Mutations in a minibinder against the phosphocarrier protein HPr

The target was the bacterial phosphocarrier protein HPr.

Target sequence: MYSKNVTITNPTGLHARPASQFVQTAAKFASEILLVKNGNEINAKSIMGVMAGGLSQGTEIEIRANGADEQEAVDTLAALIENGFGE

Starting binder sequence: SKEEIDARLARIMMEVFDLAMDELEAAGVKVGKKRGRLRRKFRRAVRRVKSYEKAVKILKKIIDDLIRQ

Predicted structure:
Amino acid sequence: MYSKNVTITNPTGLHARPASQFVQTAAKFASEILLVKNGNEINAKSIMGVMAGGLSQGTEIEIRANGADEQEAVDTLAALIENGFGE
Amino acid sequence: SKEEIDARLARIMMEVFDLAMDELEAAGVKVGKKRGRLRRKFRRAVRRVKSYEKAVKILKKIIDDLIRQ
């Protein structure tokens, strides 16, 4: 298992386009991937879960992955969030 | 331009629709026979409302209806 804490920086958060990009990127990895917000777990590969999760600008989340590619998965997804999805 | 903004909104919301339908099918919800009709209906609705927030609400209702069938 590998994890990082990140804060969502882009103005729209994980809304529509960032959510789609995030979920499609997460789906490339074999690891199980969770987003943890205030102790609540969200499946990072679920578009319905990510869009329902209230992942707005300023929200701190933990990206947690477990699997053969767990470090690459977390580092890639954290970079997407830190780069603000090109916003 | 406003045309580019509207087109981008529609493209993005159709990507979200497709991901949501894929997720429902993987969970065993029978979407396949209705998917084409619902996709066209949703695209028209997105182009009419021209709002991410309103489009998401419409999509959530489509999802809820499919789950309850």
């Amino acid at each position: 298992m590998y994890s990082k804490n990140v804060t969502i920086t882009n103005p729209t958060g994980l809304h529509a386009r960032p959510a789609s990009q995030f979920v499609q990127t997460a789906a490339k990895f074999a690891s199980e991937i969770l987003l943890v917000k205030n102790g609540n777990e969200i499946n990072a590969k679920s578009i319905m879960g990510v869009m329902a999760g209230g992942l707005s600008q300023g929200t701190e989340i933990e990206i947690r992955a477990n699997g053969a590619d767990e470090q690459e998965a977390v580092d890639t997804l954290a970079a997407l969030i830190e780069n603000g999805f090109g916003e | 331009s406003k045309e580019e903004i509207d087109a981008r909104l529609a493209r993005i919301m159709m990507e979200v629709f497709d991901l949501a339908m894929d997720e429902l099918e993987a969970a065993g919800v029978k979407v396949g026979k209705k998917r084409g009709r619902l996709r066209r209906k949703f695209r028209r609705a997105v182009r009419r409302v021209k709002s991410y927030e309103k489009a998401v609400k419409i999509l959530k209702k489509i999802i809820d209806d499919l789950i309850r069938q």

All structures and effects on binding described here were computed rather than measured, and may be mistaken.

1. The first round put leucine in place of Met13, in helix 1 of the binder, and predicted affinity fell. Methionine had only grazed the target's Ala16, and the leucine variant could not be placed on HPr with confidence. So faint a contact did not explain the loss. The starting sequence remained the working design.

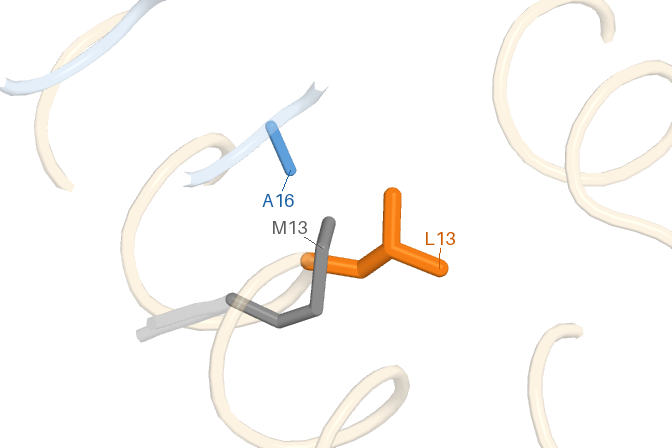
Leucine in place of binder Met13 near target Ala16, with the old side chain in gray, the new one in orange and the target's residues in blue. Here and below, any dashes link polar atoms that lie close in one sampled model; only those that persist from model to model count as bonds in the text.

2. Tryptophan in place of Glu23, also in binder helix 1, was predicted to impair binding severely. Glutamate had hydrogen-bonded to the target's Ser46 and the backbone of Ile47, while resting against Ser46 and Met48. With tryptophan, no reliable complex emerged. Its bulky ring lacks oxygen atoms to accept hydrogen bonds, which probably made it a poor match for this site. Glu23 stayed.

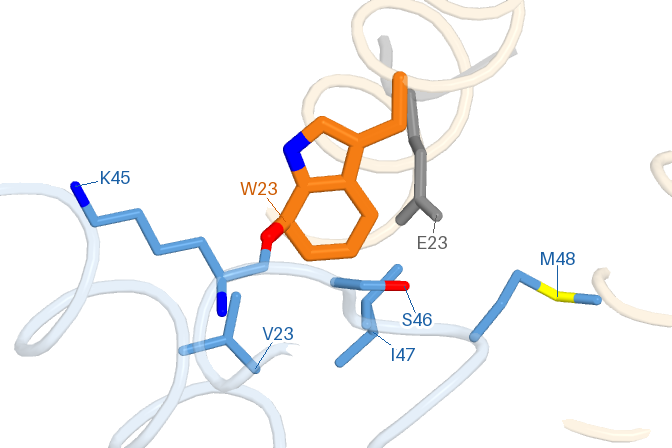
Tryptophan in place of binder Glu23, with target Val23, Lys45, Ser46, Ile47 and Met48.

3. With threonine in place of Glu15 in binder helix 1, predicted affinity rose. Both side chains merely brushed the target's Ser20 and Gln24. Elsewhere, binder Ile12 lost contact with target Ala16, and binder Leu19 with target Gln24, so the contacts offered no clear reason for the gain. Removing a negative charge from the rim of the interface may have helped. Thr15 entered the working design.

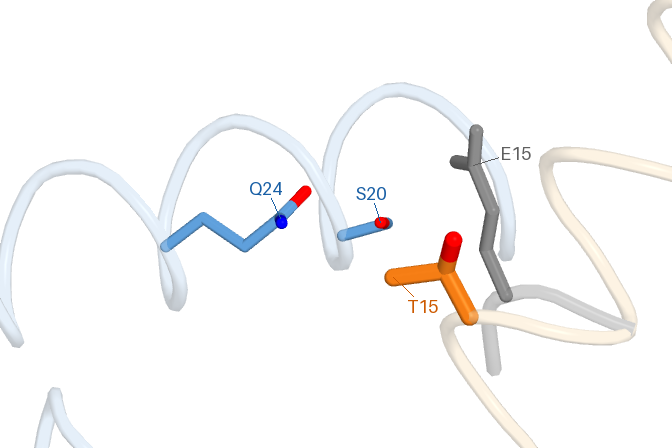
Threonine in place of binder Glu15, beside target Ser20 and Gln24.

4. Asparagine in place of the binder's Glu23 was far inferior by the score. Glutamate's hydrogen bonds to target Ser46 and the Ile47 backbone gave way to an uncertain binding arrangement. Asparagine is shorter and uncharged, and in this version of the binder it may have been unable to hold the same site. The mutation was dropped.

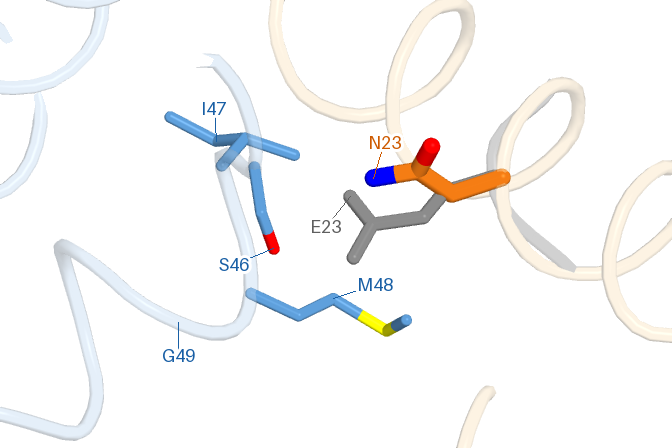
Asparagine in place of binder Glu23, overlaid on the earlier design's pose, with target Ser46, Ile47, Met48 and Gly49.

5. In binder helix 3, histidine in place of Glu53 was predicted to diminish binding sharply. Glutamate had made only glancing contact with the target's His15, and the variant had no dependable position on HPr. The lost charge may have mattered to the binder's helix or to longer-range attraction, but the direct contact did not account for so large an effect. Glu53 was retained.

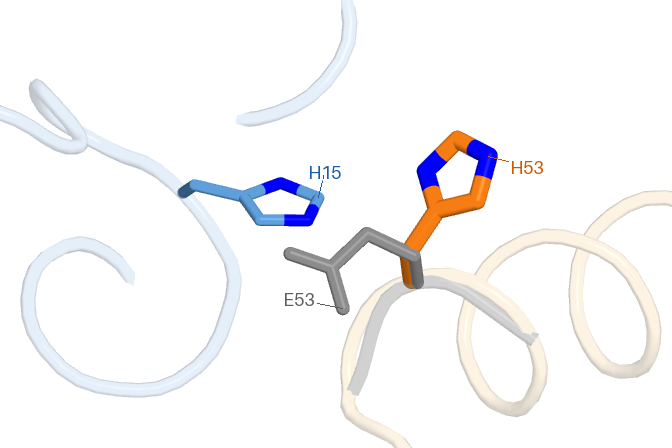
Histidine in place of binder Glu53, superimposed on the earlier design's pose, near target His15.

6. This round tested proline in place of the binder's Glu23, and the modelled interface deteriorated badly, leaving no trustworthy bound structure. Proline cannot reproduce glutamate's side-chain hydrogen bonds to target Ser46 and the Ile47 backbone. It also lacks the backbone NH that helps hold a helix together, so it may have distorted helix 1. The working design was unchanged.

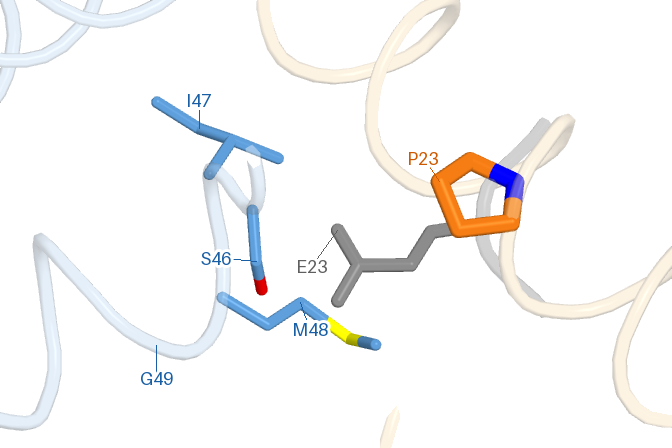
Proline in place of binder Glu23, laid over the earlier design's pose, with target Ser46, Ile47, Met48 and Gly49.

7. Leucine in place of Val56, in binder helix 3, was predicted to impair binding. Valine had sat against the target's Met51; leucine kept that contact and reached His15 as well. Touching more of the target was therefore no guarantee of a better prediction, perhaps because the longer side chain fitted the available space less comfortably. Val56 was kept.

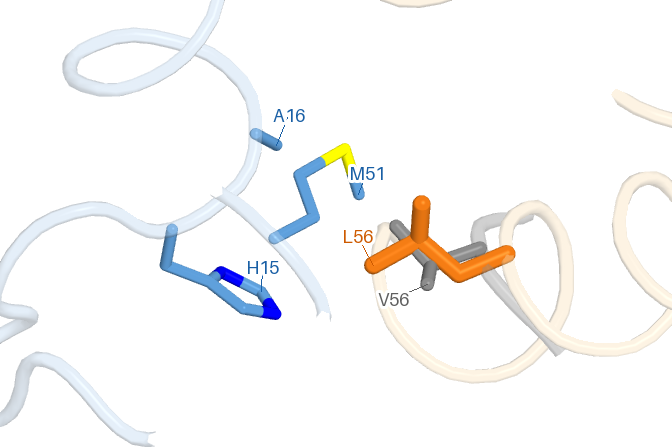
Leucine in place of binder Val56, with target His15, Ala16 and Met51.

8. With tyrosine in place of Ile12 in binder helix 1, predicted affinity fell steeply. Isoleucine had lain against the target's Arg17, whereas the tyrosine variant was too uncertainly positioned for contacts to be assigned. A large aromatic ring may have been hard to accommodate here. The mutation was not carried forward.

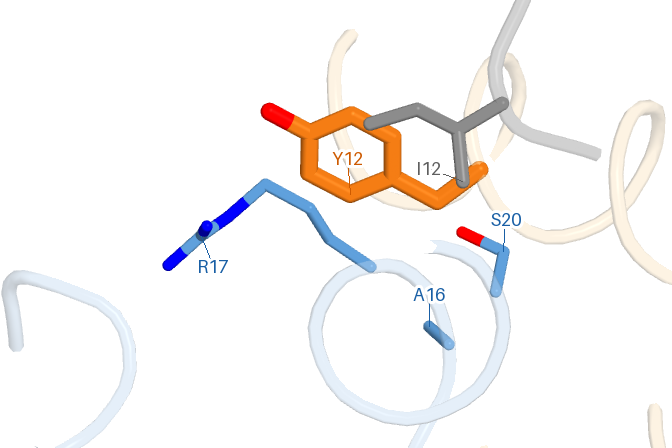
Tyrosine in place of binder Ile12, near target Ala16, Arg17 and Ser20.

9. Two binder mutations came together, aspartate in place of Ile12 in helix 1 and glutamate in place of Tyr52 in helix 3, and the pair was predicted to boost binding greatly. Asp12 lay against target Arg17 as isoleucine had, now setting a negative charge near a positive one. Tyr52 had simply leaned on target Ala16, but Glu52 contacted both His15 and Ala16 and formed hydrogen bonds to His15 and the Ala16 backbone. Binder Val16 also picked up contact with target Ala16, and binder Leu19 regained target Gln24. Carboxylates often suit the exposed backbone NH groups at the start of a helix, where Ala16 sits. Either mutation could thus have contributed, and this round did not separate them. Both joined the working design.

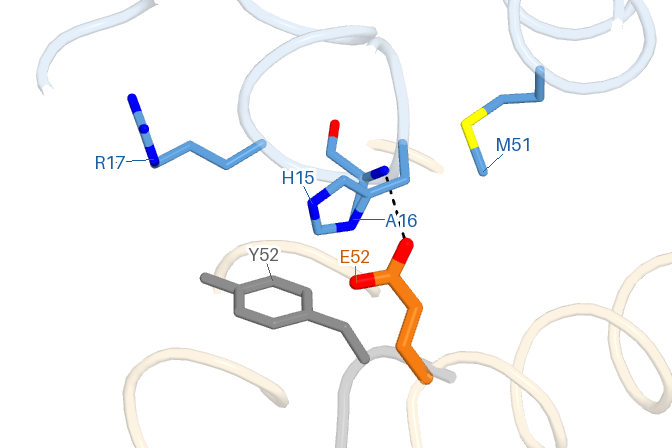
Glutamate in place of binder Tyr52, with target His15, Ala16, Arg17 and Met51.

10. Asparagine in place of the binder's Glu23 was tried again, now alongside Asp12 and Glu52, and was predicted to improve binding. Glutamate had been hydrogen-bonding to target Ser46 and the backbone of Ile47 and Met48; asparagine bonded to the backbone of Lys45 and Ile47. Binder Leu19 gained contact with target Val23, and binder Leu59 and Lys60 met target Met48 as binder Leu24 left it. The same mutation had fared very poorly in round 4, so its effect depended on the rest of the binder. Possibly the new acidic residues secured an arrangement in which the shorter amide could reach the target's backbone. Asn23 was adopted.

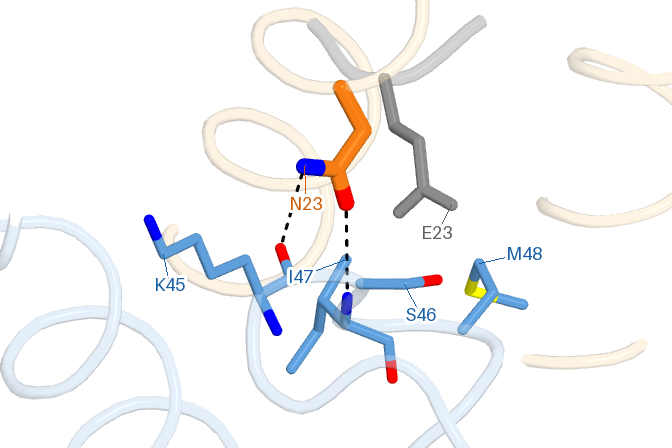
Asparagine in place of binder Glu23, beside target Lys45, Ser46, Ile47 and Met48.

11. Phenylalanine in place of Val16, in binder helix 1, made the modelled interface deteriorate drastically. Valine had nestled among the target's Ala16, Ile47 and Met51, and no convincing complex was found with phenylalanine. Both residues are hydrophobic, which suggested that the ring was too large for a space that valine already filled. Val16 remained.

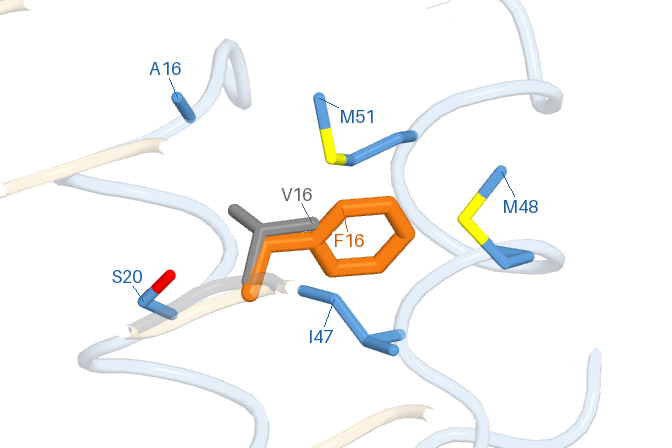
Phenylalanine in place of binder Val16, overlaid on the earlier design's pose, with target Ala16, Ser20, Ile47, Met48 and Met51.

12. Glutamine in place of Leu19, in binder helix 1, was predicted to diminish binding greatly. Leucine had spanned the target's Ser20, Val23, Gln24 and Ile47, while the variant's placement was unreliable. Glutamine is of roughly similar size, so the likelier problem was a polar amide facing the nonpolar side chains of Val23 and Ile47. The working design kept leucine.

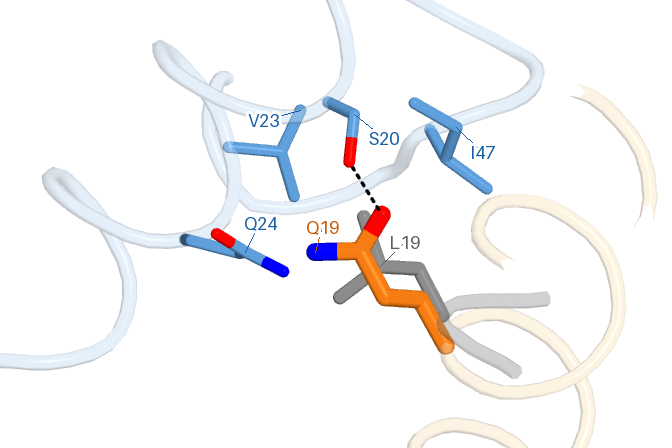
Glutamine in place of binder Leu19, with target Ser20, Val23, Gln24 and Ile47.

13. Next came serine in place of the binder's Leu19, which was far inferior by the score. Again the binder could not be positioned with any certainty. Small and polar, serine presumably could not cover the target surface around Val23 and Ile47 as leucine had. Together with the glutamine result, this pointed to a need for nonpolar bulk, and Leu19 stayed.

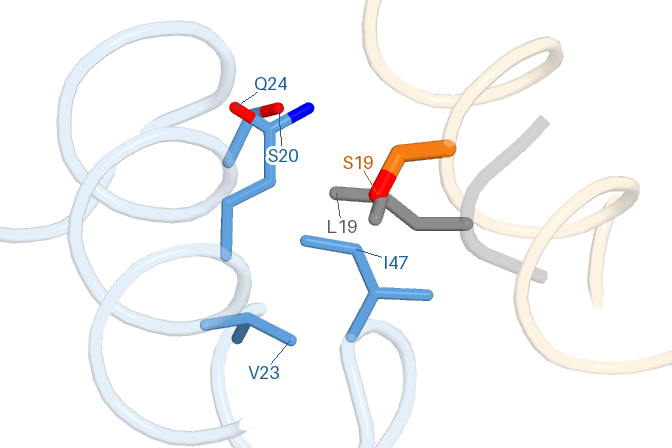
Serine in place of binder Leu19, facing target Ser20, Val23, Gln24 and Ile47.

14. With glutamine in place of the binder's Thr15, predicted affinity was essentially unchanged. Threonine had scarcely reached target Ser20 and Gln24, whereas glutamine rested on Ser20 and hydrogen-bonded to Gln24. An exposed hydrogen bond may bring little net gain, because it replaces bonds to water and restrains a flexible side chain. Thr15 remained in the working design.

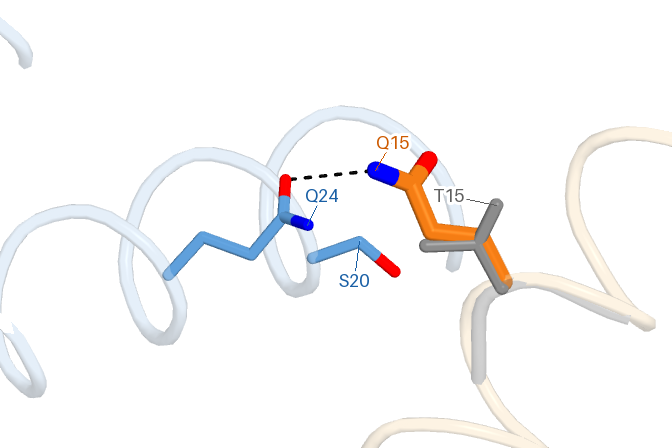
Glutamine in place of binder Thr15, next to target Ser20 and Gln24.

15. Isoleucine in place of Val16 and lysine in place of Glu52 were introduced into the binder together, and predicted affinity fell sharply. No credible bound structure remained. Lysine reversed the charge of a residue that had hydrogen-bonded to target His15 and the Ala16 backbone, while isoleucine added bulk where valine had met target Ala16, Ile47 and Met51. The charge reversal was chemically the greater change, but neither mutation was tested alone. Both were discarded.

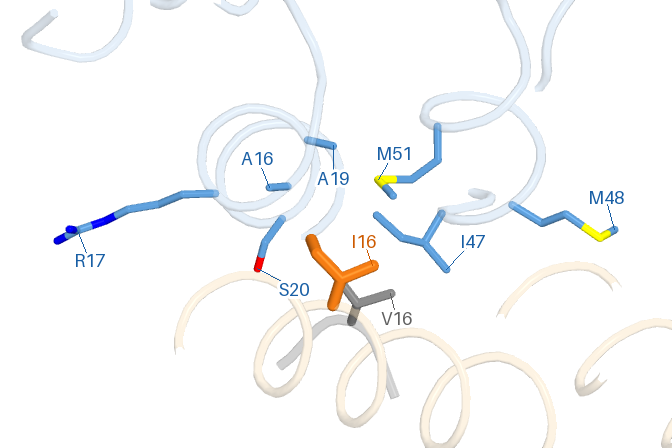
Isoleucine in place of binder Val16, with target residues including Ala16, Ser20, Ile47 and Met51.

16. Methionine in place of the binder's Asp12 was predicted to impair binding severely. Aspartate had lain beside target Arg17, and with methionine the binding arrangement became doubtful. Because Glu52 was still present, this showed that position 12 mattered to the prediction in its own right. The cause could have been lost attraction to arginine, the longer side chain, or both. Asp12 was retained.

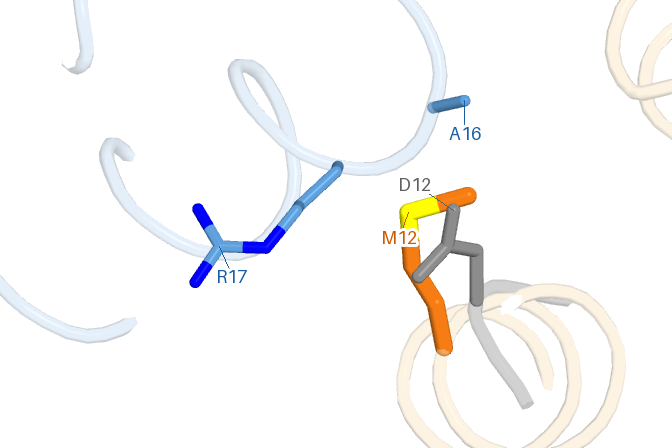
Methionine in place of binder Asp12, near target Ala16 and Arg17.

17. When the binder carried valine in place of Met13 in helix 1 and methionine in place of Lys60 in helix 3, the modelled interface deteriorated greatly. Met13 had only skimmed target Ala16, and Lys60 had rested against target Met48; the variant's contacts could not be reliably determined. Valine's weaker preference for helices or the loss of lysine's charge might have contributed, but the effects could not be separated. Neither mutation was kept.

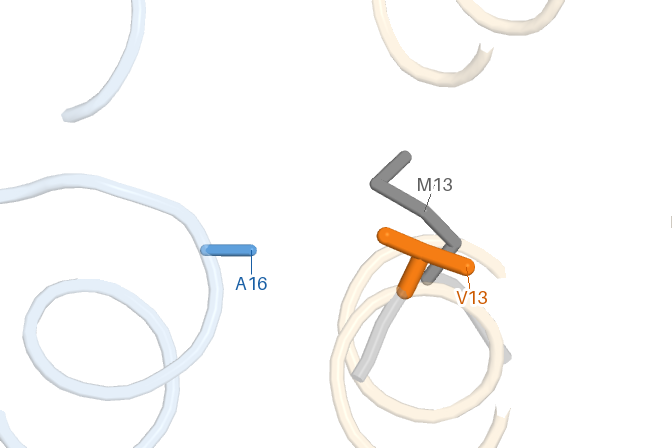
Valine in place of binder Met13, beside target Ala16.

The best design overall was the working design from round 10. It carried aspartate in place of Ile12, threonine in place of Glu15, asparagine in place of Glu23 and glutamate in place of Tyr52. It was far superior to the starting binder by the score, and its interface was predicted with confidence.

Final binder sequence: SKEEIDARLARDMMTVFDLAMDNLEAAGVKVGKKRGRLRRKFRRAVRRVKSEEKAVKILKKIIDDLIRQ

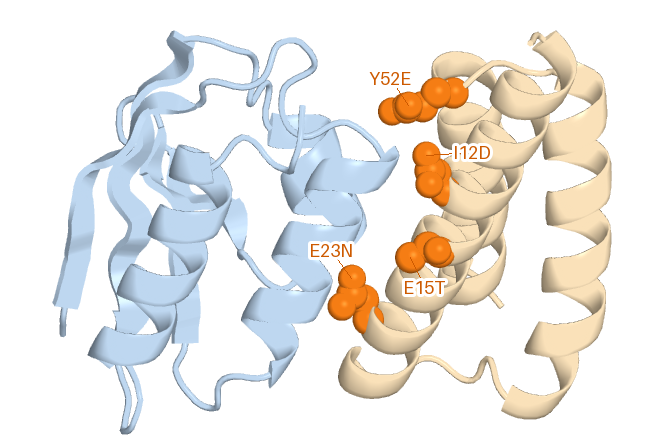
The whole final complex, with HPr in pale blue, the binder in pale orange and the side chains that differ from the start as orange spheres.

Against HPr, the predictions favored a closely fitted hydrophobic center with polar contacts on either side. In the center, a small nonpolar valine at binder position 16 met target Ala16, Ile47 and Met51, and a larger leucine at position 19 covered target Ser20, Val23, Gln24 and Ile47. From helix 3, binder Leu59, Lys60 and Ile63 gathered around target Met48.

On one side, the predictions favored acidic residues at binder positions 12 and 52, introduced as a pair: aspartate beside target Arg17, and glutamate bonded to target His15 and the Ala16 backbone. On the other, they favored a side chain at position 23 that could hydrogen-bond to the target's backbone around Ile47, with asparagine ahead of glutamate only once the acidic pair was present. At position 15 on the rim, neutral threonine was preferred to glutamate, and glutamine served about as well as threonine.

The predictions disfavored extra bulk at binder positions 12, 16 and 56, polar residues at 19, and tryptophan or proline at 23. They also favored keeping Met13 and Glu53 over the replacements tried, even though both residues had little direct contact with the target.